Interviewer: The binder covers a mostly helical surface on the putative catalytic core domain of a bacterial MazG NTP pyrophosphohydrolase.

The target sequence is MRELIFKEISEEREKQDLKFGPQKHHPVEWCMILGEEVGEVQKAALESYFRYEGKNHDYAEYRKELIQVAAVVISMIESYDRNRK

The starting 93-residue minibinder is GIEALKAEIRRRIEEGGLSELGKRQIRNAIRLGYAFLRHSDQVSEAAKARLRDLLDFLAELVDRQPAVDSPESALVAVRVAIDIHRRARAELQ

Predicted starting complex, target first:
């Protein structure tokens, strides 16, 4: 259900706040952060698809990385809104 | 350091190859990297010079690769793109 997904994203967003604190980056800097996270999604998807040894083949890591990407996107939007003063 | 990363990336590309899509993916990451160097004020000039060296190296390397479409080449492109973004992100912390 979509509500549970939003809860997971919100929890990940809060976890990132605790780990990194307030983040202030230029949009291009945010894009470097987003690019790494999207890369991890793609890597996890490929490792399941090609059934790499020592990896889960059920796309569980892919789903985990997607939640992290969504949390980063929320951070990027918040940063944009804050910097529109 | 940066020379070790360059050597590892060269090895991965030479062993696994790059598809046409993979080349575009890496070139997009390189273009974002150059924009990052231009606009970031959180990164020292010394760190920017090292990242620029990496980006220049990759731009030349990618342009010389024949197209290879395989499971291996798909993963190579993703790992190289991750490395570019990760290297730049590391300087923000």
């Amino acid at each position: 259900m979509r509500e549970l997904i939003f809860k997971e994203i919100s929890e990940e967003r809060e976890k990132q706040d605790l780990k990194f604190g307030p983040q202030k980056h230029h949009p291009v800097e945010w894009c470097m952060i987003l690019g790494e996270e999207v890369g991890e999604v793609q890597k996890a998807a490929l490792e399941s698809y090609f059934r790499y040894e020592g990896k889960n083949h059920d796309y569980a890591e892919y789903r985990k990385e997607l939640i992290q990407v969504a949390a980063v996107v929320i951070s990027m939007i918040e940063s944009y809104d804050r910097n529109r003063k | 350091g940066i020379e070790a990363l360059k050597a590892e990336i060269r090895r991965r590309i030479e062993e696994g190859g790059l598809s046409e899509l993979g080349k575009r993916q890496i070139r997009n990451a390189i273009r974002l990297g150059y924009a990052f160097l231009r606009h970031s004020d959180q990164v020292s000039e010394a760190a920017k010079a090292r990242l620029r060296d990496l980006l220049d190296f990759l731009a030349e390397l990618v342009d010389r690769q024949p197209a290879v479409d395989s499971p291996e080449s798909a993963l190579v492109a993703v790992r190289v793109a991750i490395d570019i973004h990760r290297r730049a992100r590391a300087e923000l912390q």

How do they meet?

Designer: All structures and outcomes here come from computation, with nothing measured. The binder's fourth helix runs across the target's L46, F50 and Y52, its acidic E36, E37 and E40, and its hydrophobic M32 and I33. The binder's second helix and the following loop cover the area around target E29. Each design is compared with the incumbent, the best so far.

Interviewer: Do the binder changes Q25S, Q42E and R86D disrupt association?

Designer: Yes, predicted association is severely disrupted, and no reliable pose emerges. Originally, binder Q25 hydrogen-bonds to target Q42, binder Q42 to target H25, E29 and the K24 backbone, and binder R86 forms salt bridges with target E36 and E40. The new acids may be repelled by those glutamates.

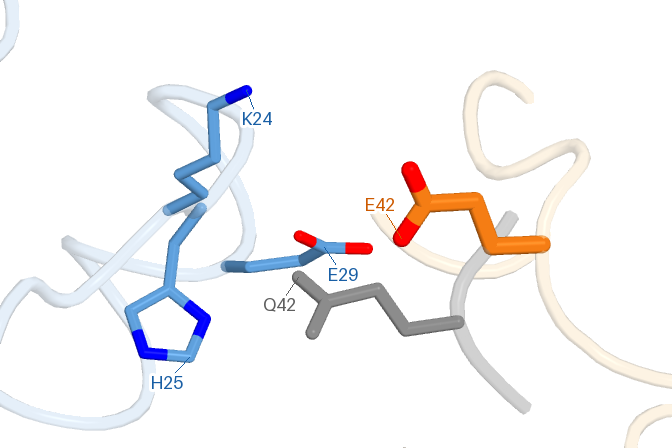
Binder change Q42E beside target K24, H25 and E29, with the old side chain gray, the new one orange and target residues blue. Only one of the repeated predictions is pictured each time, with dashes for its possible hydrogen bonds; the text follows the consensus of the predictions, so the two can differ.

Interviewer: After H85R and R89L, does the binder attach better?

Designer: No, it is predicted to attach about as before, so the incumbent stays. Arginine at 85 lies against target M32, G35 and E36, as histidine does. Leucine at 89 gives up salt bridges to target E36 and E37 and packs against M32, I33 and E36, while binder L92 loses target H25 and I33. The new packing may offset the losses.

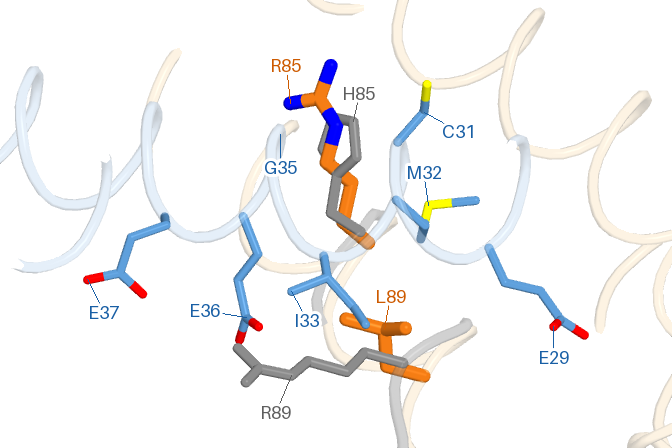
H85R and R89L with target E29, C31, M32, I33, G35, E36 and E37.

Interviewer: Would a design with Q25L, L75T and R86K lose grip?

Designer: Yes, its modelled grip loosens, and its placement is uncertain. Leucine at 25 cannot keep the side-chain hydrogen bond to target Q42, and threonine at 75 offers target L46 and Y52 less hydrophobic surface. Either could matter, as could the shorter reach of lysine at 86.

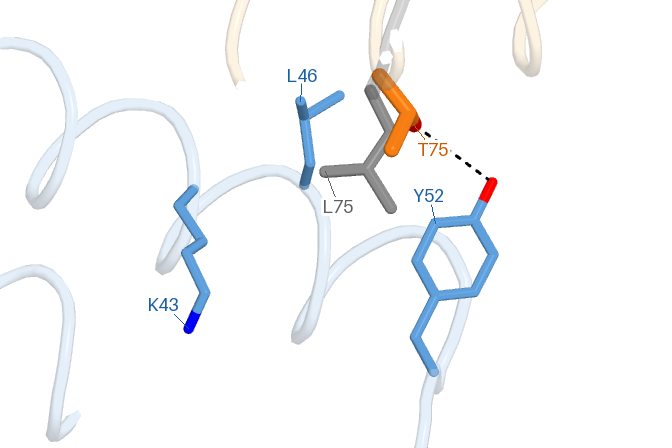
L75T near target K43, L46 and Y52.

Interviewer: Do A35F, L75I and R86K disrupt association?

Designer: No, computed association is essentially unaffected, and the incumbent remains. Binder residue 35 only grazes target V28 either way, and isoleucine at 75 preserves the packing with target L46 and Y52. Lysine at 86 still touches target E36 but loses both salt bridges, which appears tolerable in this combination.

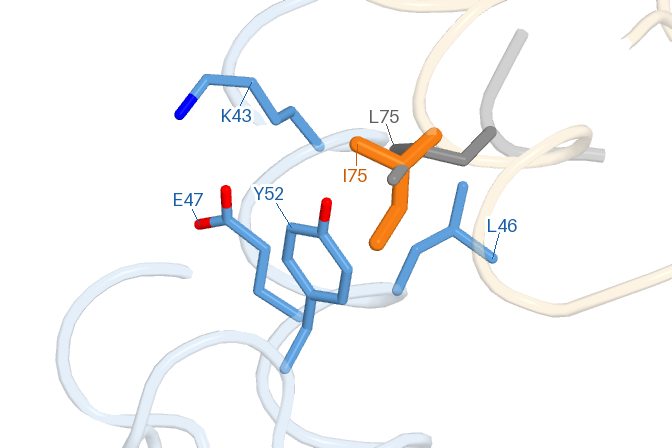
L75I among target K43, L46, E47 and Y52.

Interviewer: Does the binder attach better with P71F and R89F?

Designer: No, it is predicted to attach far less well. In the incumbent, P71 rests on target F50, and R89 pairs with target E36 and E37. Losing that charge is tolerated in the R89L design, so aromatic bulk at either position may be the trouble, though there is no dependable structure to check.

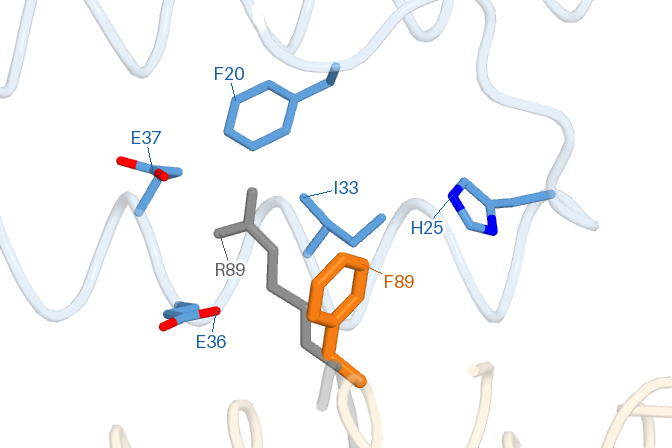
R89F with target F20, H25, I33, E36 and E37.

Interviewer: Would Q42M, L75R and L92I loosen its grip?

Designer: Yes, a looser grip is expected, with the new contacts unresolved. Methionine cannot reproduce the hydrogen bonds of binder Q42, and arginine at 75 puts a charge where leucine meets target L46 and Y52. L92I more gently reshapes a contact with target H25, E29 and I33. Their effects cannot be separated.

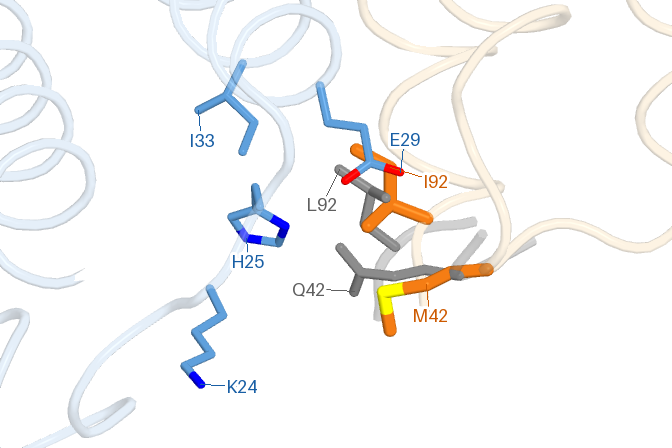
L92I and Q42M around target K24, H25, E29 and I33.

Interviewer: Do H85L and R86K disrupt association?

Designer: Yes, greatly in the prediction, which finds no settled arrangement. R86K is tolerated in one earlier design, so suspicion falls on H85L or the pairing. Leucine's branched shape may fit the target surface at M32, G35 and E36 less well than a flat histidine ring.

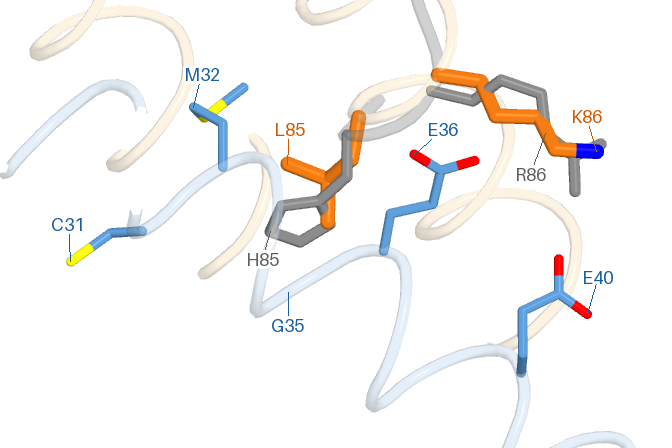
H85L and R86K beside target C31, M32, G35, E36 and E40.

Interviewer: After Q42R, A67G and H85G, is attachment better?

Designer: No, modelled attachment is weaker, and the pose is unclear. Binder A67 has no consistent target contact to lose, but glycine at 85 removes the side chain covering target G35 and may destabilize its own helix. Arginine at 42 could complement target E29, yet any such benefit is hidden here.

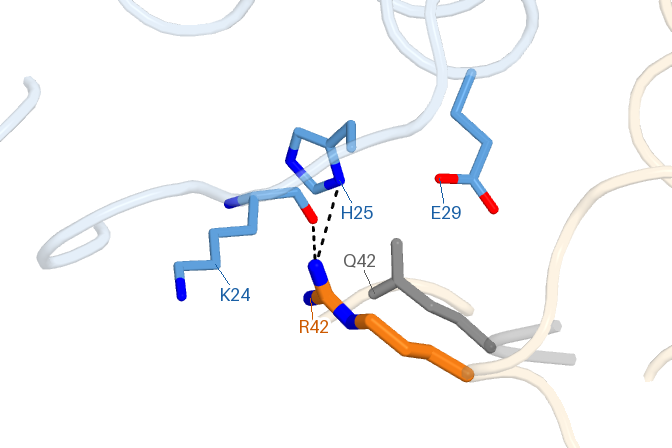
Q42R near target K24, H25 and E29.

Interviewer: Would the binder lose grip with Q42N and V78M?

Designer: Yes, its predicted grip loosens sharply. Asparagine may be too short for the hydrogen bonds of binder Q42, and methionine may crowd the spot where valine fits against target G39, Q42, K43 and L46. Without a trustworthy pose, both ideas remain inferences.

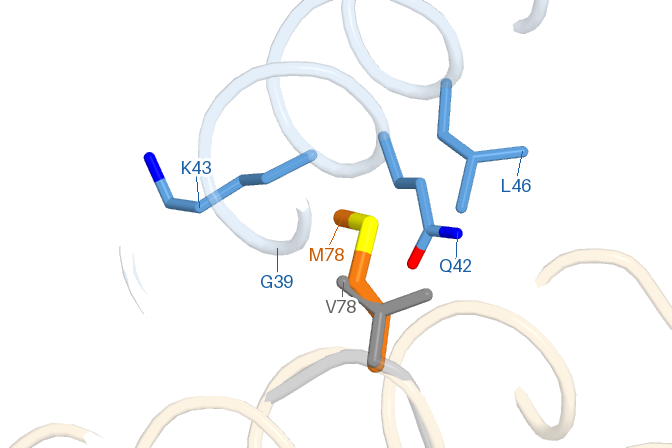
V78M, laid onto the earlier design's pose, with target G39, Q42, K43 and L46.

Interviewer: Do Q42L, P71D and L92Q disrupt association?

Designer: Yes, computed association suffers badly, and the binder cannot be placed with confidence. Leucine removes the polar group at binder position 42, while aspartate and glutamine bring polarity to positions that touch target F50 and I33, respectively. Each is a plausible mismatch. The starting design is still the incumbent.

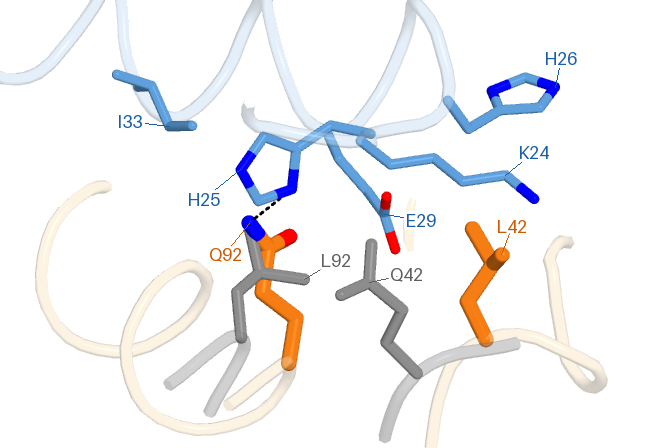
L92Q and Q42L with target K24, H25, H26, E29 and I33.

Interviewer: After E72D and R79E, does the binder attach better?

Designer: Yes, it is predicted to attach better, and both changes carry forward. Binder R79 pairs with target E47 but sits near the positive K43. Glutamate reverses this, bridging to K43 while lying near E47. Binder position 72, previously without a steady contact, now hydrogen-bonds to target Y52, and binder A74 gains contact with target L46. Either change could supply the benefit.

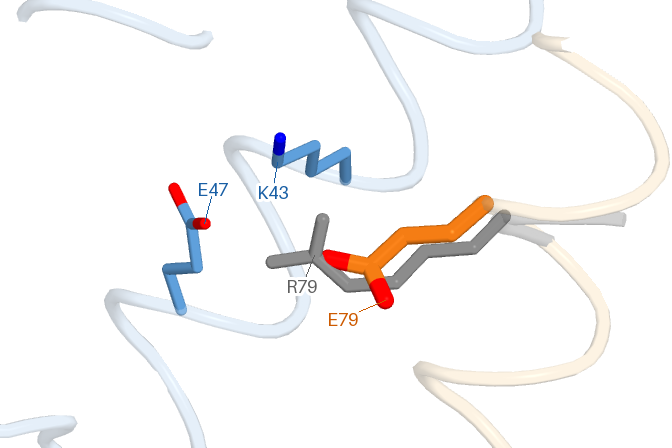
R79E beside target K43 and E47.

Interviewer: Would adding I82E and R86E loosen its grip?

Designer: Yes, the modelled grip is far looser. Binder I82 packs against target G39, E40 and K43. Glutamate there gains a salt bridge to K43 but approaches target E36 and E40, while glutamate at 86 trades its bridges to those acids for a like charge beside E36. Repulsion probably dominates. The newly gained hydrogen bond, salt bridge and A74 packing also disappear.

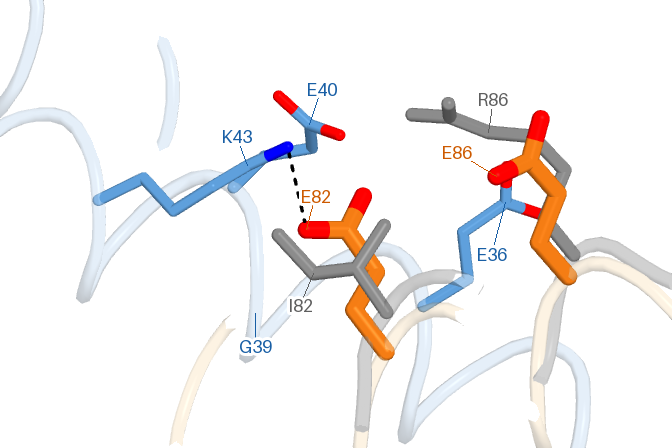
I82E and R86E with target E36, G39, E40 and K43.

Interviewer: Do A35G, P71D and D72S disrupt association?

Designer: Yes, association is predicted to weaken. Serine at 72 loses the hydrogen bond to target Y52, although aspartate at 71 keeps target F50 and adds a backbone hydrogen bond with Y52. Binder residue 35 still just brushes target V28. These contacts do not clearly explain the decline, and glycine may cost some helix stability.

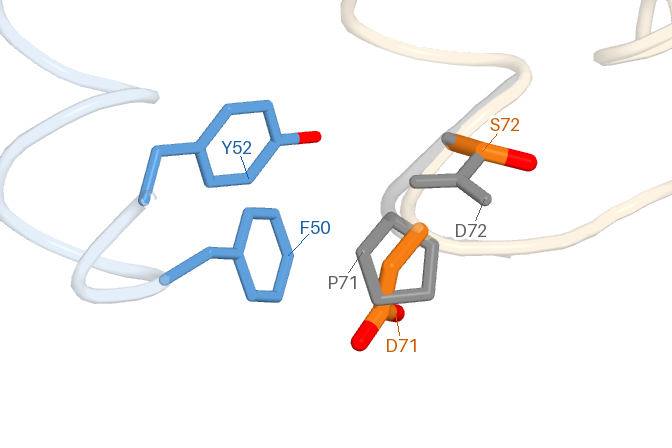
P71D and D72S near target F50 and Y52.

Interviewer: With D41R, V78N and E79Q, is attachment better?

Designer: No, computed attachment is much poorer. Arginine at 41 removes a like charge near target E29 but scarcely contacts it. Asparagine at 78 hydrogen-bonds to the target G39 backbone yet loses valine's packing with K43, and glutamine at 79 gives up the K43 salt bridge. Binder I82 also loses target E40. These losses seem to outweigh new contacts from binder Q25 and A35.

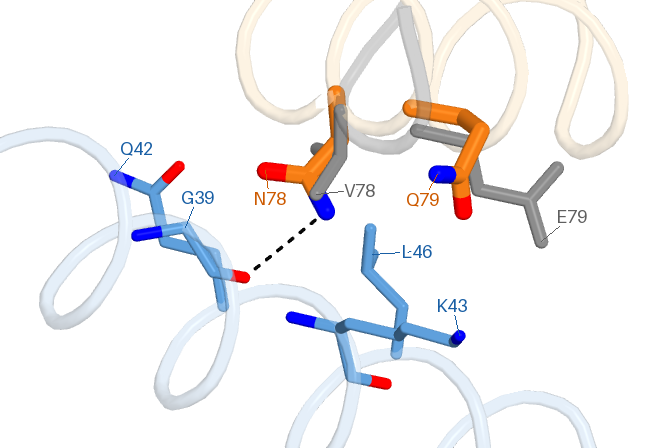
V78N and E79Q with target G39, Q42, K43 and L46.

Interviewer: Would a design with P71R and D83S lose grip?

Designer: No, its predicted grip tightens, making it the incumbent. Arginine at 71 rests against target F50 as proline does, and binder position 83 has no steady target contact before or after. Binder H85 gains a hydrogen bond to the target M32 backbone, while binder E79 loses its salt bridge. The contacts offer no clear explanation.

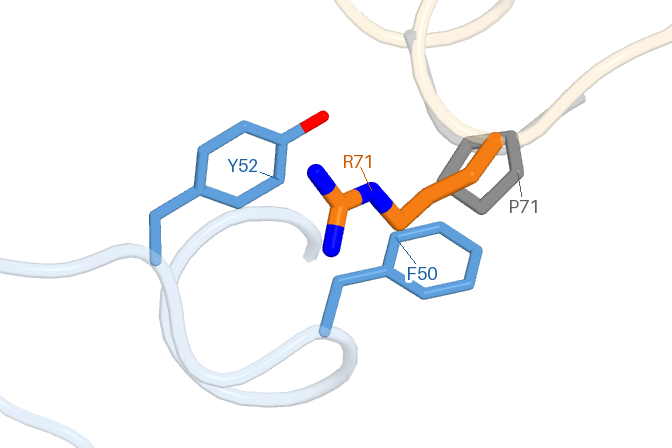
P71R beside target F50 and Y52.

Interviewer: Do Q42K, H85F and L92I disrupt association?

Designer: No, modelled association is promoted, and all three are kept. Lysine at 42 retains hydrogen bonds to target H25 and the K24 backbone and forms a salt bridge with E29. Phenylalanine at 85 loses histidine's hydrogen bond but still covers target M32, G35 and E36, where glycine plausibly leaves room for a ring. Isoleucine at 92 keeps leucine's partners. Binder Q93 gains target Q23 and I33, while binder V78 loses target L46. The credit belongs to the combination.

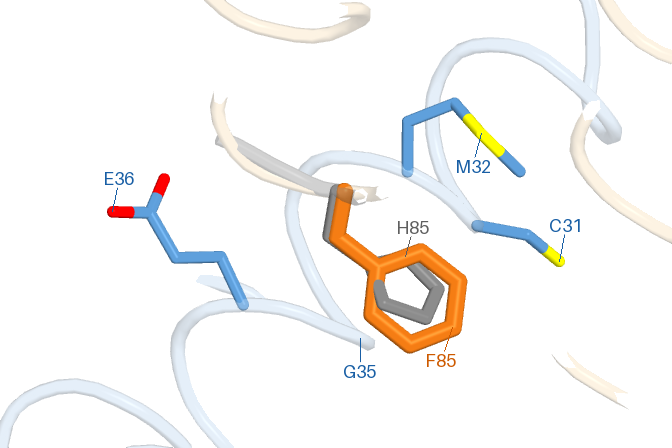
H85F with target C31, M32, G35 and E36.

Interviewer: After H39N, S40R and R89Y, does the binder attach better?

Designer: No, it is expected to attach far less well, with no convincing pose. In the incumbent, H39 touches target H26, S40 hydrogen-bonds to target E29, and R89 bridges to target E36 and E37. The changes put all of these at risk, and arginine may be too large for serine's place.

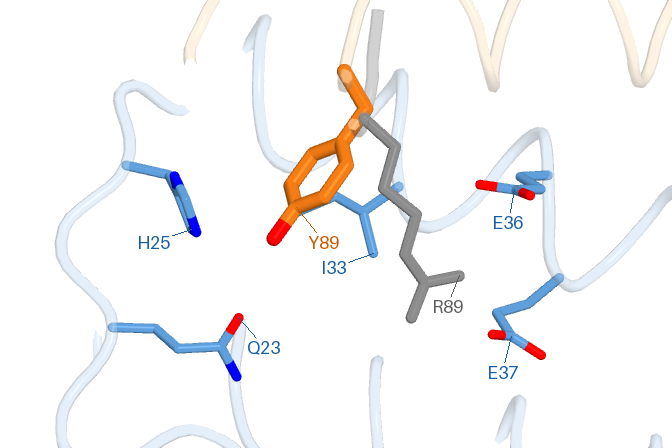
R89Y near target Q23, H25, I33, E36 and E37.

Interviewer: Which design is best overall?

Designer: The one carrying Q42K, P71R, E72D, R79E, D83S, H85F and L92I. It is predicted to bind far better than the start, with a confidently modelled interface.

Its sequence is GIEALKAEIRRRIEEGGLSELGKRQIRNAIRLGYAFLRHSDKVSEAAKARLRDLLDFLAELVDRQPAVDSRDSALVAVEVAISIFRRARAEIQ

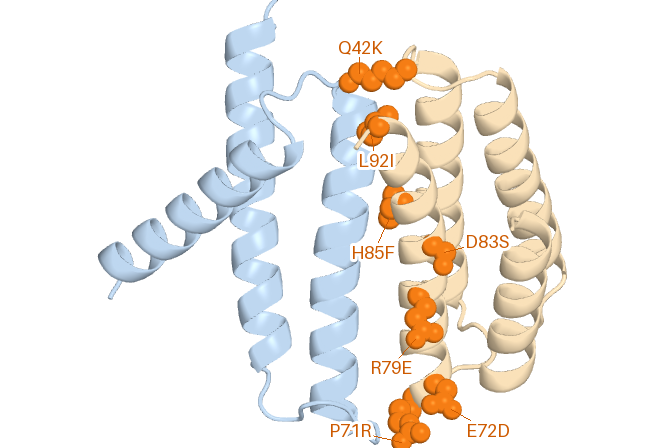
The whole final complex, with the target pale blue, the binder pale orange and side chains that differ from the start as orange spheres.

Interviewer: What does this target want from a binder?

Designer: The predictions favor a hydrophobic face on the fourth helix: leucine or isoleucine at 75 against target L46 and Y52, V78 and I82 over target G39, a ring such as phenylalanine at 85 over target M32 and G35, and leucine or isoleucine at 92 beside target I33. Binder L32 and F36 also cover target M32, though neither is varied.

Around that face, they favor arginines at 86 and 89 toward the target's glutamates, lysine at 42 and serine at 40 toward target E29, and R71 with D72 beside target F50 and Y52. Positive charge alone is no guarantee, since the design with arginine at 42 fares worse.

They disfavor designs with acids at binder positions 82 and 86, polar replacements at 75 and 78, aromatics at 89, or leucine or glycine at 85. Because every design combines changes, each preference for a single position remains an inference.